A threonine ends the target chain and sits within the binding site, offering both its side chain and its backbone to a partner. The target is an antirestriction protein from Xenorhabdus, or possibly one domain of it.

Target sequence: MPNNEHIMLDSLALSAVFPDKTPLERLFLGFLLANTASTLCGDYQPEQWVSRQISESLTYLVPTRAETYSVYLPDTQLTVTLSADAFGLAVT

The starting design is a two-helix minibinder of 63 residues: NIFEFFKKRRRKKVDIYIKAFAKAIGLSPEIVKKLEKRLKKALKEFLDRLDEIYEAAKEKNLI

A model of the two together, with the target as the first chain:
């Protein structure tokens, strides 16, 4: 299992996405999101993520290392290039 | 679709994910047993909200 502790360590972004959760619950959910990122992006490396607001009450995470990511889509078994926003939404 | 794929995977493997999480941050089995129900509830609430996030993203042409 890859080490995705950087997503779990970005407490500001997690607090924006999960404002009604305790710190432990946020760490758990962040751990799951990091697992998704590693699954989707085979060359994924730990990095900083920020929150971005879709609407008044909805927020998602966006990775900051690159503008695009090479992402494996398990339902089609194809690899595509996604923007940082699209990849962040897929992880979330 | 990828949204439904991970939603199902998270539900199906929640016990596995809780054990992996506990190992990663060093929680004892006794503490894990006490927190397990709370962590499962937190995941369920997150998954119930995902439809709203996905629809908003489609309206904004982000996906």
């Amino acid at each position: 299992m890859p080490n995705n502790e950087h997503i779990m360590l970005d407490s500001l972004a997690l607090s924006a996405v999960f404002p009604d959760k305790t710190p432990l619950e946020r760490l758990f959910l962040g751990f799951l999101l990091a697992n998704t990122a590693s699954t989707l992006c085979g060359d994924y490396q730990p990095e900083q993520w920020v929150s971005r607001q879709i609407s008044e009450s909805l927020t998602y995470l966006v990775p900051t290392r690159a503008e695009t990511y090479s992402v494996y889509l398990p339902d089609t078994q194809l690899t595509v290039t996604l923007s940082a926003d699209a990849f962040g939404l897929a992880v979330t | 679709n990828i949204f439904e794929f991970f939603k199902k995977r998270r539900r199906k493997k929640v016990d596995i994910y809780i054990k992996a999480f506990a190992k990663a941050i060093g929680l004892s089995p006794e503490i894990v047993k006490k927190l397990e129900k709370r962590l499962k509830k937190a995941l369920k609430e997150f998954l119930d909200r995902l439809d709203e996030i996905y629809e908003a993203a489609k309206e904004k042409n982000l996906i």

All structures and binding changes here are computed, not measured. Each candidate makes replacements in the working design, the best binder so far, and is compared with it.

## Candidate 1

Does R9W+F21L+R38E+L39V bind more tightly or more loosely?

Prediction: Far more loosely. No reliable pose emerges. Binder Phe21 originally lies against target Leu24, Leu27, Phe28 and Phe31, while binder Arg38 pairs with target Glu25. Shrinking the first and reversing the second's charge could both hurt, but neither is tested alone. The starting design stays.

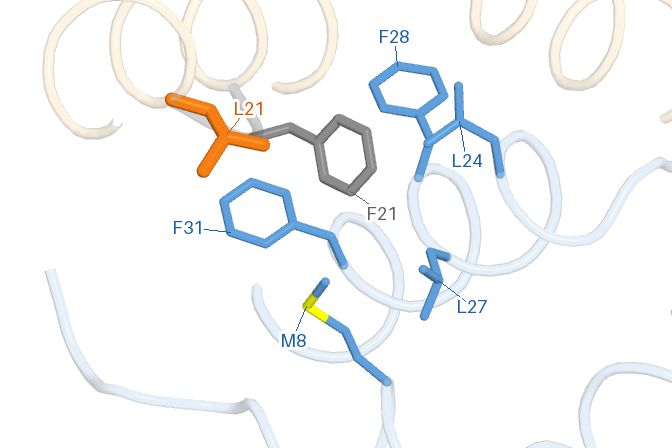
F21L, overlaid on the earlier pose near target Leu24, Leu27, Phe28 and Phe31, with the old side chain gray, the new orange and target residues blue. Each close-up shows one of several predicted models, with close polar atoms joined by dashes; the text counts only contacts that most of the models share.

## Candidate 2

Could R38L weaken the interaction?

Prediction: Unlikely; it should stay similar. On helix 2, leucine trades the salt bridge to target Glu25 for simple packing, suggesting that this charge pair is dispensable. The binder keeps Arg38.

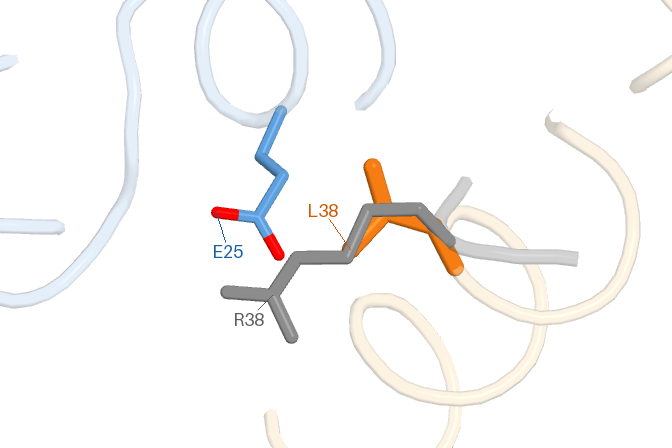
R38L beside target Glu25.

## Candidate 3

Does I53V tend to improve or spoil binding?

Prediction: It tends to spoil it. Valine on helix 2 still touches target Leu58, but binder Phe6 and Arg10 lose contact with target Thr36. The smaller side chain may shift how the whole binder sits, and it is dropped.

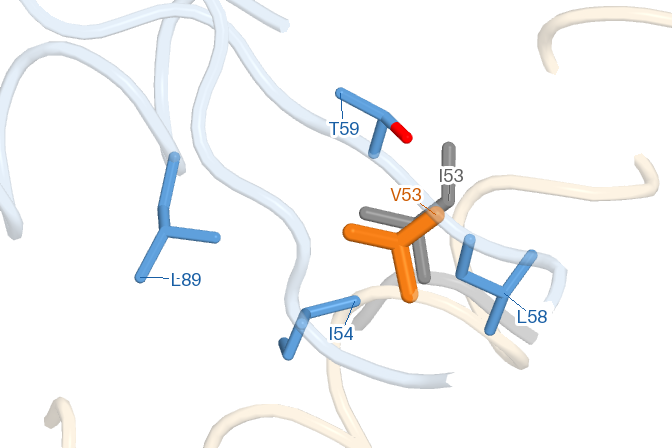
I53V near target Ile54, Leu58 and Leu89.

## Candidate 4

How does F6M alter recognition of the target?

Prediction: Recognition is about the same. On helix 1, binder Phe6 covers target Thr36, Thr39 and Leu40, whereas methionine keeps only Thr36. The ring's extra contacts seem to add little. The working design stands.

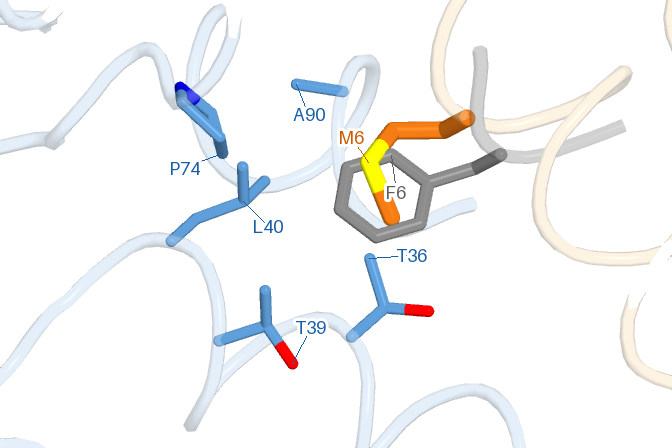
F6M near target Thr36, Thr39 and Leu40.

## Candidate 5

What is the binding outcome of F3Y+I53L+A56L?

Prediction: Greatly improved binding. Binder Phe3 has no steady partner, but tyrosine, with its added hydroxyl, hydrogen-bonds to the target's Ala86 backbone and rests against Leu89 and Ala90. Binder Leu53 exchanges target Leu58 for Tyr60 and Leu89, while binder Leu56 keeps alanine's contact with target Ile54.

Both helices now close around target Leu89, a plausible source of the gain, though no single replacement can claim it. All three enter the working design.

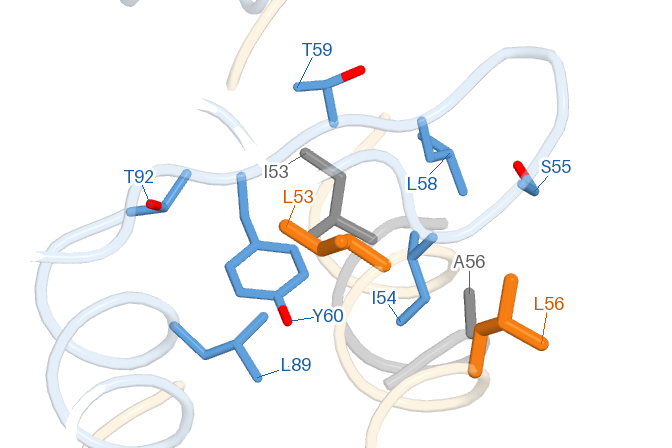
I53L+A56L near target Ile54, Leu58, Tyr60 and Leu89.

## Candidate 6

Is V14A+A20E+I25M worth making?

Prediction: Not for binding; little change is expected. Along helix 1, position 14 still lacks a steady partner, glutamate touches target Phe31 as alanine does, and methionine only grazes target Leu27, where isoleucine packs. The set is not kept.

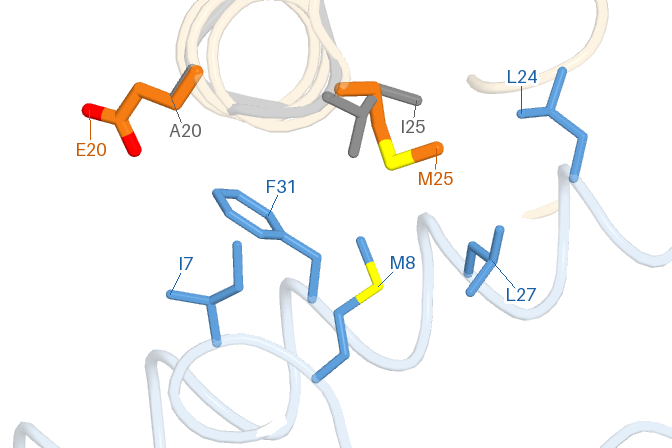
A20E+I25M near target Leu27 and Phe31.

## Candidate 7

Does R10K+F46M+L50M tighten or loosen binding?

Prediction: It loosens it. Lysine keeps arginine's hydrogen bonds to the target's Val91 and Thr92 backbone but loses the one to Thr36. On helix 2, both methionines give up packing against target Thr92. A poorer grip on the chain's end may explain the loss, and the set is discarded.

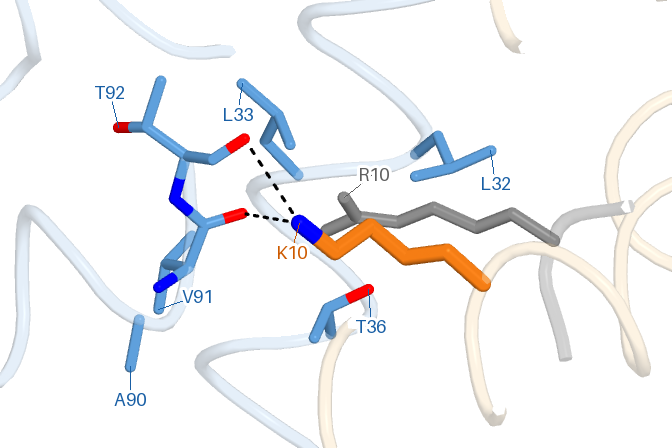
R10K near target Thr36, Val91 and Thr92.

## Candidate 8

Could F5R+I25M+F46H+R49Y weaken the interaction?

Prediction: Unlikely; it should strengthen it. Binder Arg5 swaps packing on target Pro74 for a salt bridge with Asp75. Binder His46 loses target Leu33 but keeps Phe18 and Thr92, adding a hydrogen bond to the latter's backbone. Binder Tyr49 stays on target Leu58 and bonds to the Thr59 backbone instead of Ser57. Binder Met25 hardly makes contact.

Combining packing with new polar partners may be what helps. All four carry forward.

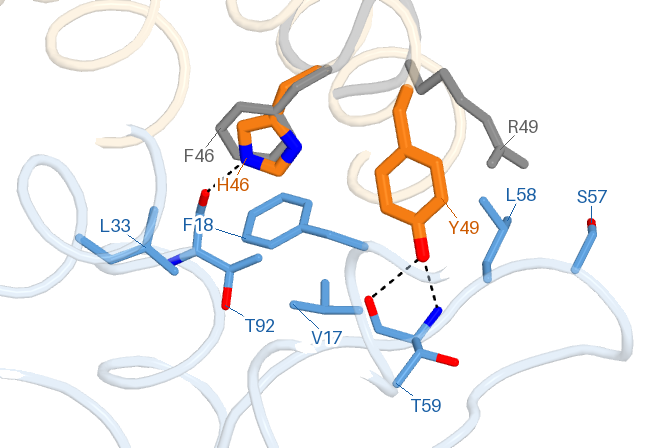
F46H+R49Y near target Phe18, Leu58, Thr59 and Thr92.

## Candidate 9

Does A20S+H46F+Y49F+L56A improve or spoil binding?

Prediction: It spoils it badly. The phenylalanines still pack, but their rings cannot hydrogen-bond to the target's Thr92 and Thr59 backbone. Binder Ala56 also loses target Leu58, while binder Ser20 stays on target Phe31. The missing bonds are plausible culprits, though not isolated here. Nothing is kept.

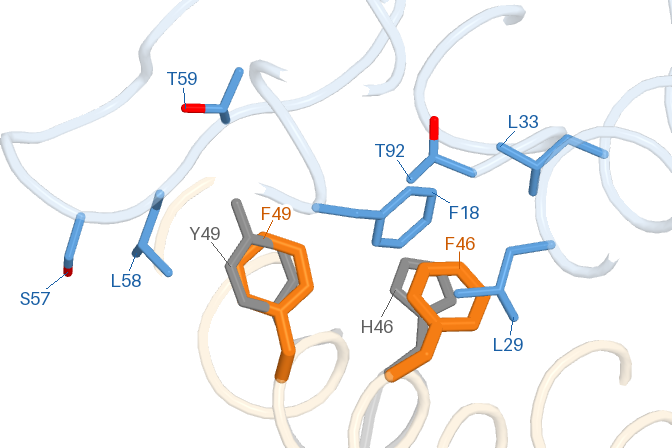
H46F+Y49F near target Phe18, Leu58, Thr59 and Thr92.

## Candidate 10

How does Y3L+A42R+L53V+A57Y alter recognition?

Prediction: Recognition worsens sharply. With no dependable pose, only the old contacts offer clues. Binder Tyr3, Leu53 and Ala57 all meet target Leu89, so shrinking two and enlarging the third may disrupt that fit. The working design stays.

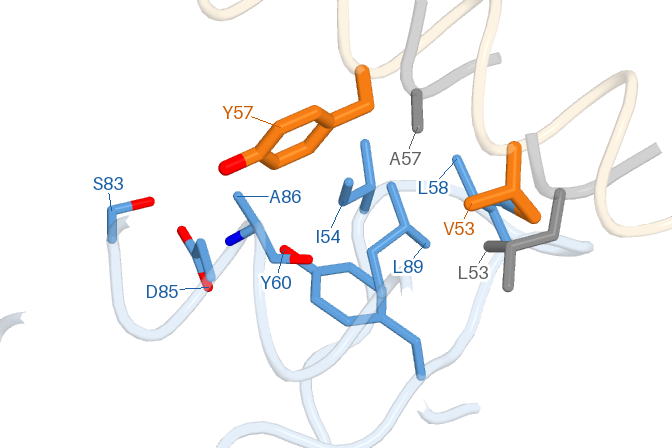
L53V+A57Y near target Leu58, Tyr60 and Leu89.

## Candidate 11

What does R5Q+F6S+Y17I+Y49V do to binding?

Prediction: Severely impaired binding. The binder cannot be placed with confidence. The set removes the charge facing target Asp75 and the rings lying on target Leu40, Leu32 and Leu58. Any of these could matter, and all four replacements are dropped.

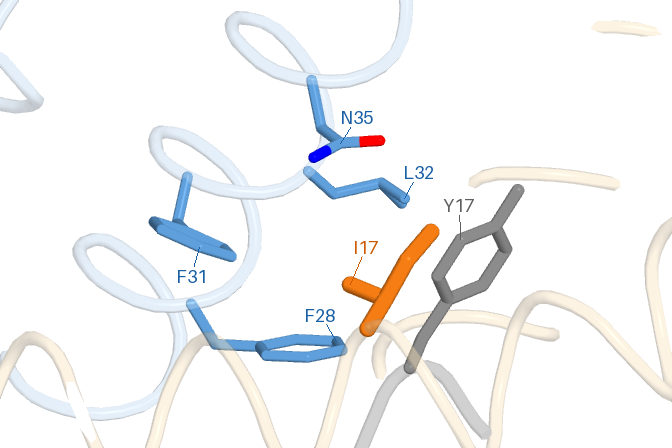
Y17I near target Phe28, Phe31 and Leu32.

## Candidate 12

Is F21W+L39M+L53I worth a try?

Prediction: Probably not; binding should fall steeply. Binder Trp21, although larger, loses target Leu27, and binder Ile53 loses target Tyr60 and Leu89. Methionine preserves leucine's contacts with target Glu25 and Phe28. Shape appears to matter beyond hydrophobicity alone. The set is left behind.

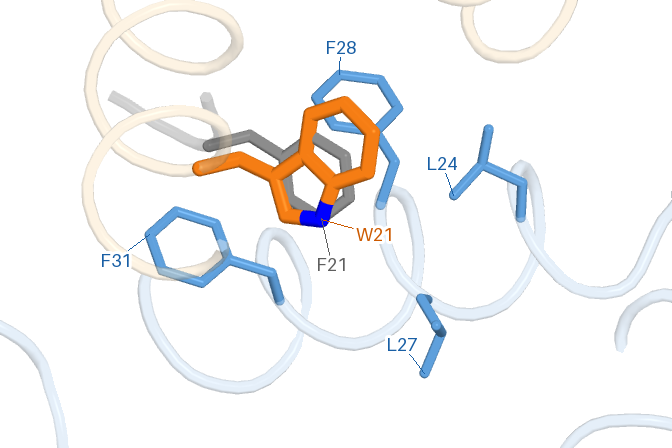
F21W near target Leu24, Leu27, Phe28 and Phe31.

## Candidate 13

Does F6V bind more tightly or more loosely?

Prediction: More tightly. Binder Phe6 touches target Thr36, Thr39, Leu40 and Pro74, whereas valine touches only Thr36. The contacts do not explain the gain. Val6 joins the working design.

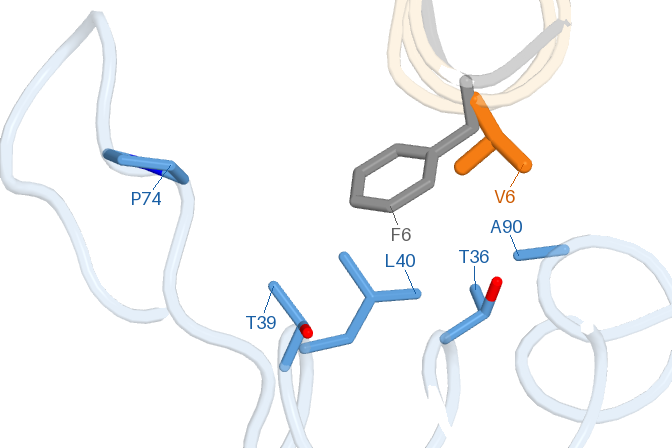
F6V near target Thr36, Thr39, Leu40 and Pro74.

## Candidate 14

Could Y54V weaken the interaction?

Prediction: Yes, probably by a lot. On helix 2, binder Tyr54 lies against target Leu89 and hydrogen-bonds to its backbone. Valine makes no lasting contact, presumably lacking the reach and the hydroxyl, and binder Tyr3 also loses its bond to target Ala86. The tyrosine stays.

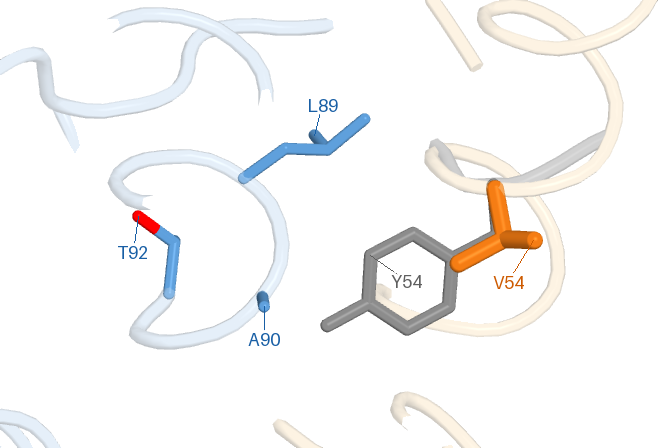
Y54V near target Leu89, Ala90 and Thr92.

## Candidate 15

Does A20V+A24I+L39Q tend to help or harm binding?

Prediction: It seems to do neither. Binder Val20 keeps target Phe31 and binder Ile24 now packs there too, while binder Gln39 keeps target Phe28 but loses Glu25. These effects may be small or may cancel. None is adopted.

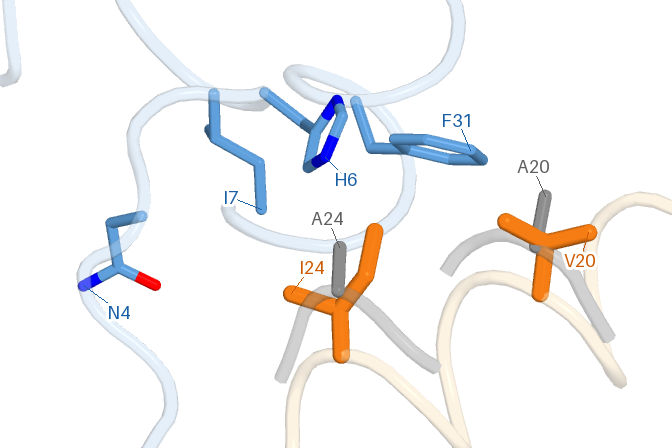
A20V+A24I near target Ile7 and Phe31.

## Candidate 16

How does L56I alter recognition?

Prediction: Recognition is essentially unchanged. Both isomers rest against target Ile54 and Leu58, so branching seems unimportant at this spot on helix 2. Leucine remains.

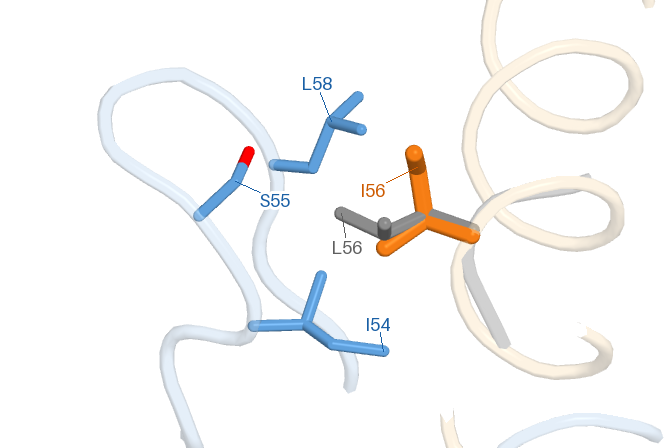
L56I near target Ile54 and Leu58.

## Candidate 17

What is the binding outcome of R5K+L35V+L56E?

Prediction: Roughly unchanged binding. Lysine preserves the salt bridge to target Asp75, and valine still reaches target Leu24. Even glutamate keeps leucine's contacts with target Ile54 and Leu58, probably through its carbon stem. The working design is retained.

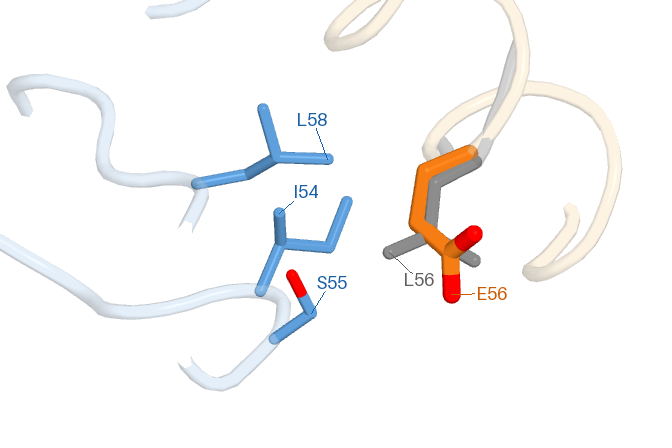
L56E near target Ile54, Ser55 and Leu58.

## What this target wants

The best design is candidate 13, which carries F3Y+F5R+F6V+I25M+F46H+R49Y+I53L+A56L relative to the start. It is predicted to bind far better, with a confidently modelled interface.

Final sequence: NIYERVKKRRRKKVDIYIKAFAKAMGLSPEIVKKLEKRLKKALKEHLDYLDELYELAKEKNLI

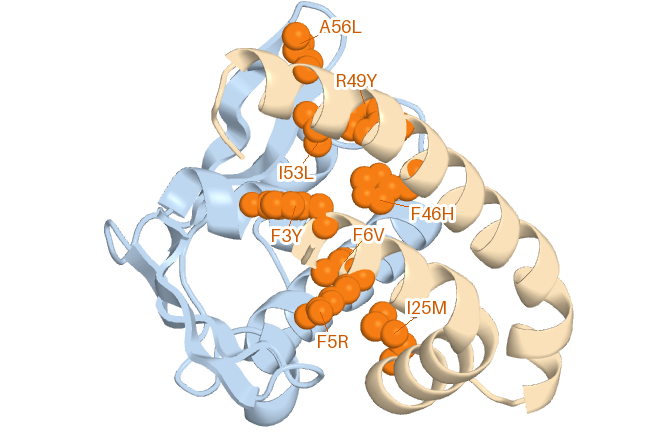
The final complex, with the target pale blue, the binder pale orange and side chains that differ from the start as orange spheres.

The predictions favor rings that both pack and hydrogen-bond to the target's backbone: binder Tyr3, His46, Tyr49 and Tyr54 reach target Ala86, Thr92, Thr59 and Leu89, respectively. Only Tyr54 is tested alone, so its case is strongest.

They also favor binder Leu53 against target Tyr60 and Leu89, binder Phe21 on the hydrophobic patch around target Phe28, binder Arg10 at the target's chain end, and a positive charge at binder position 5 facing target Asp75, though this evidence comes from combined replacements. At binder position 6, valine beats phenylalanine.

Binder positions 20, 38 and 56 appear more forgiving. For predicted binding, avoid valine at binder positions 53 and 54, and be wary of stripping the polar groups from the rings that reach the target's backbone.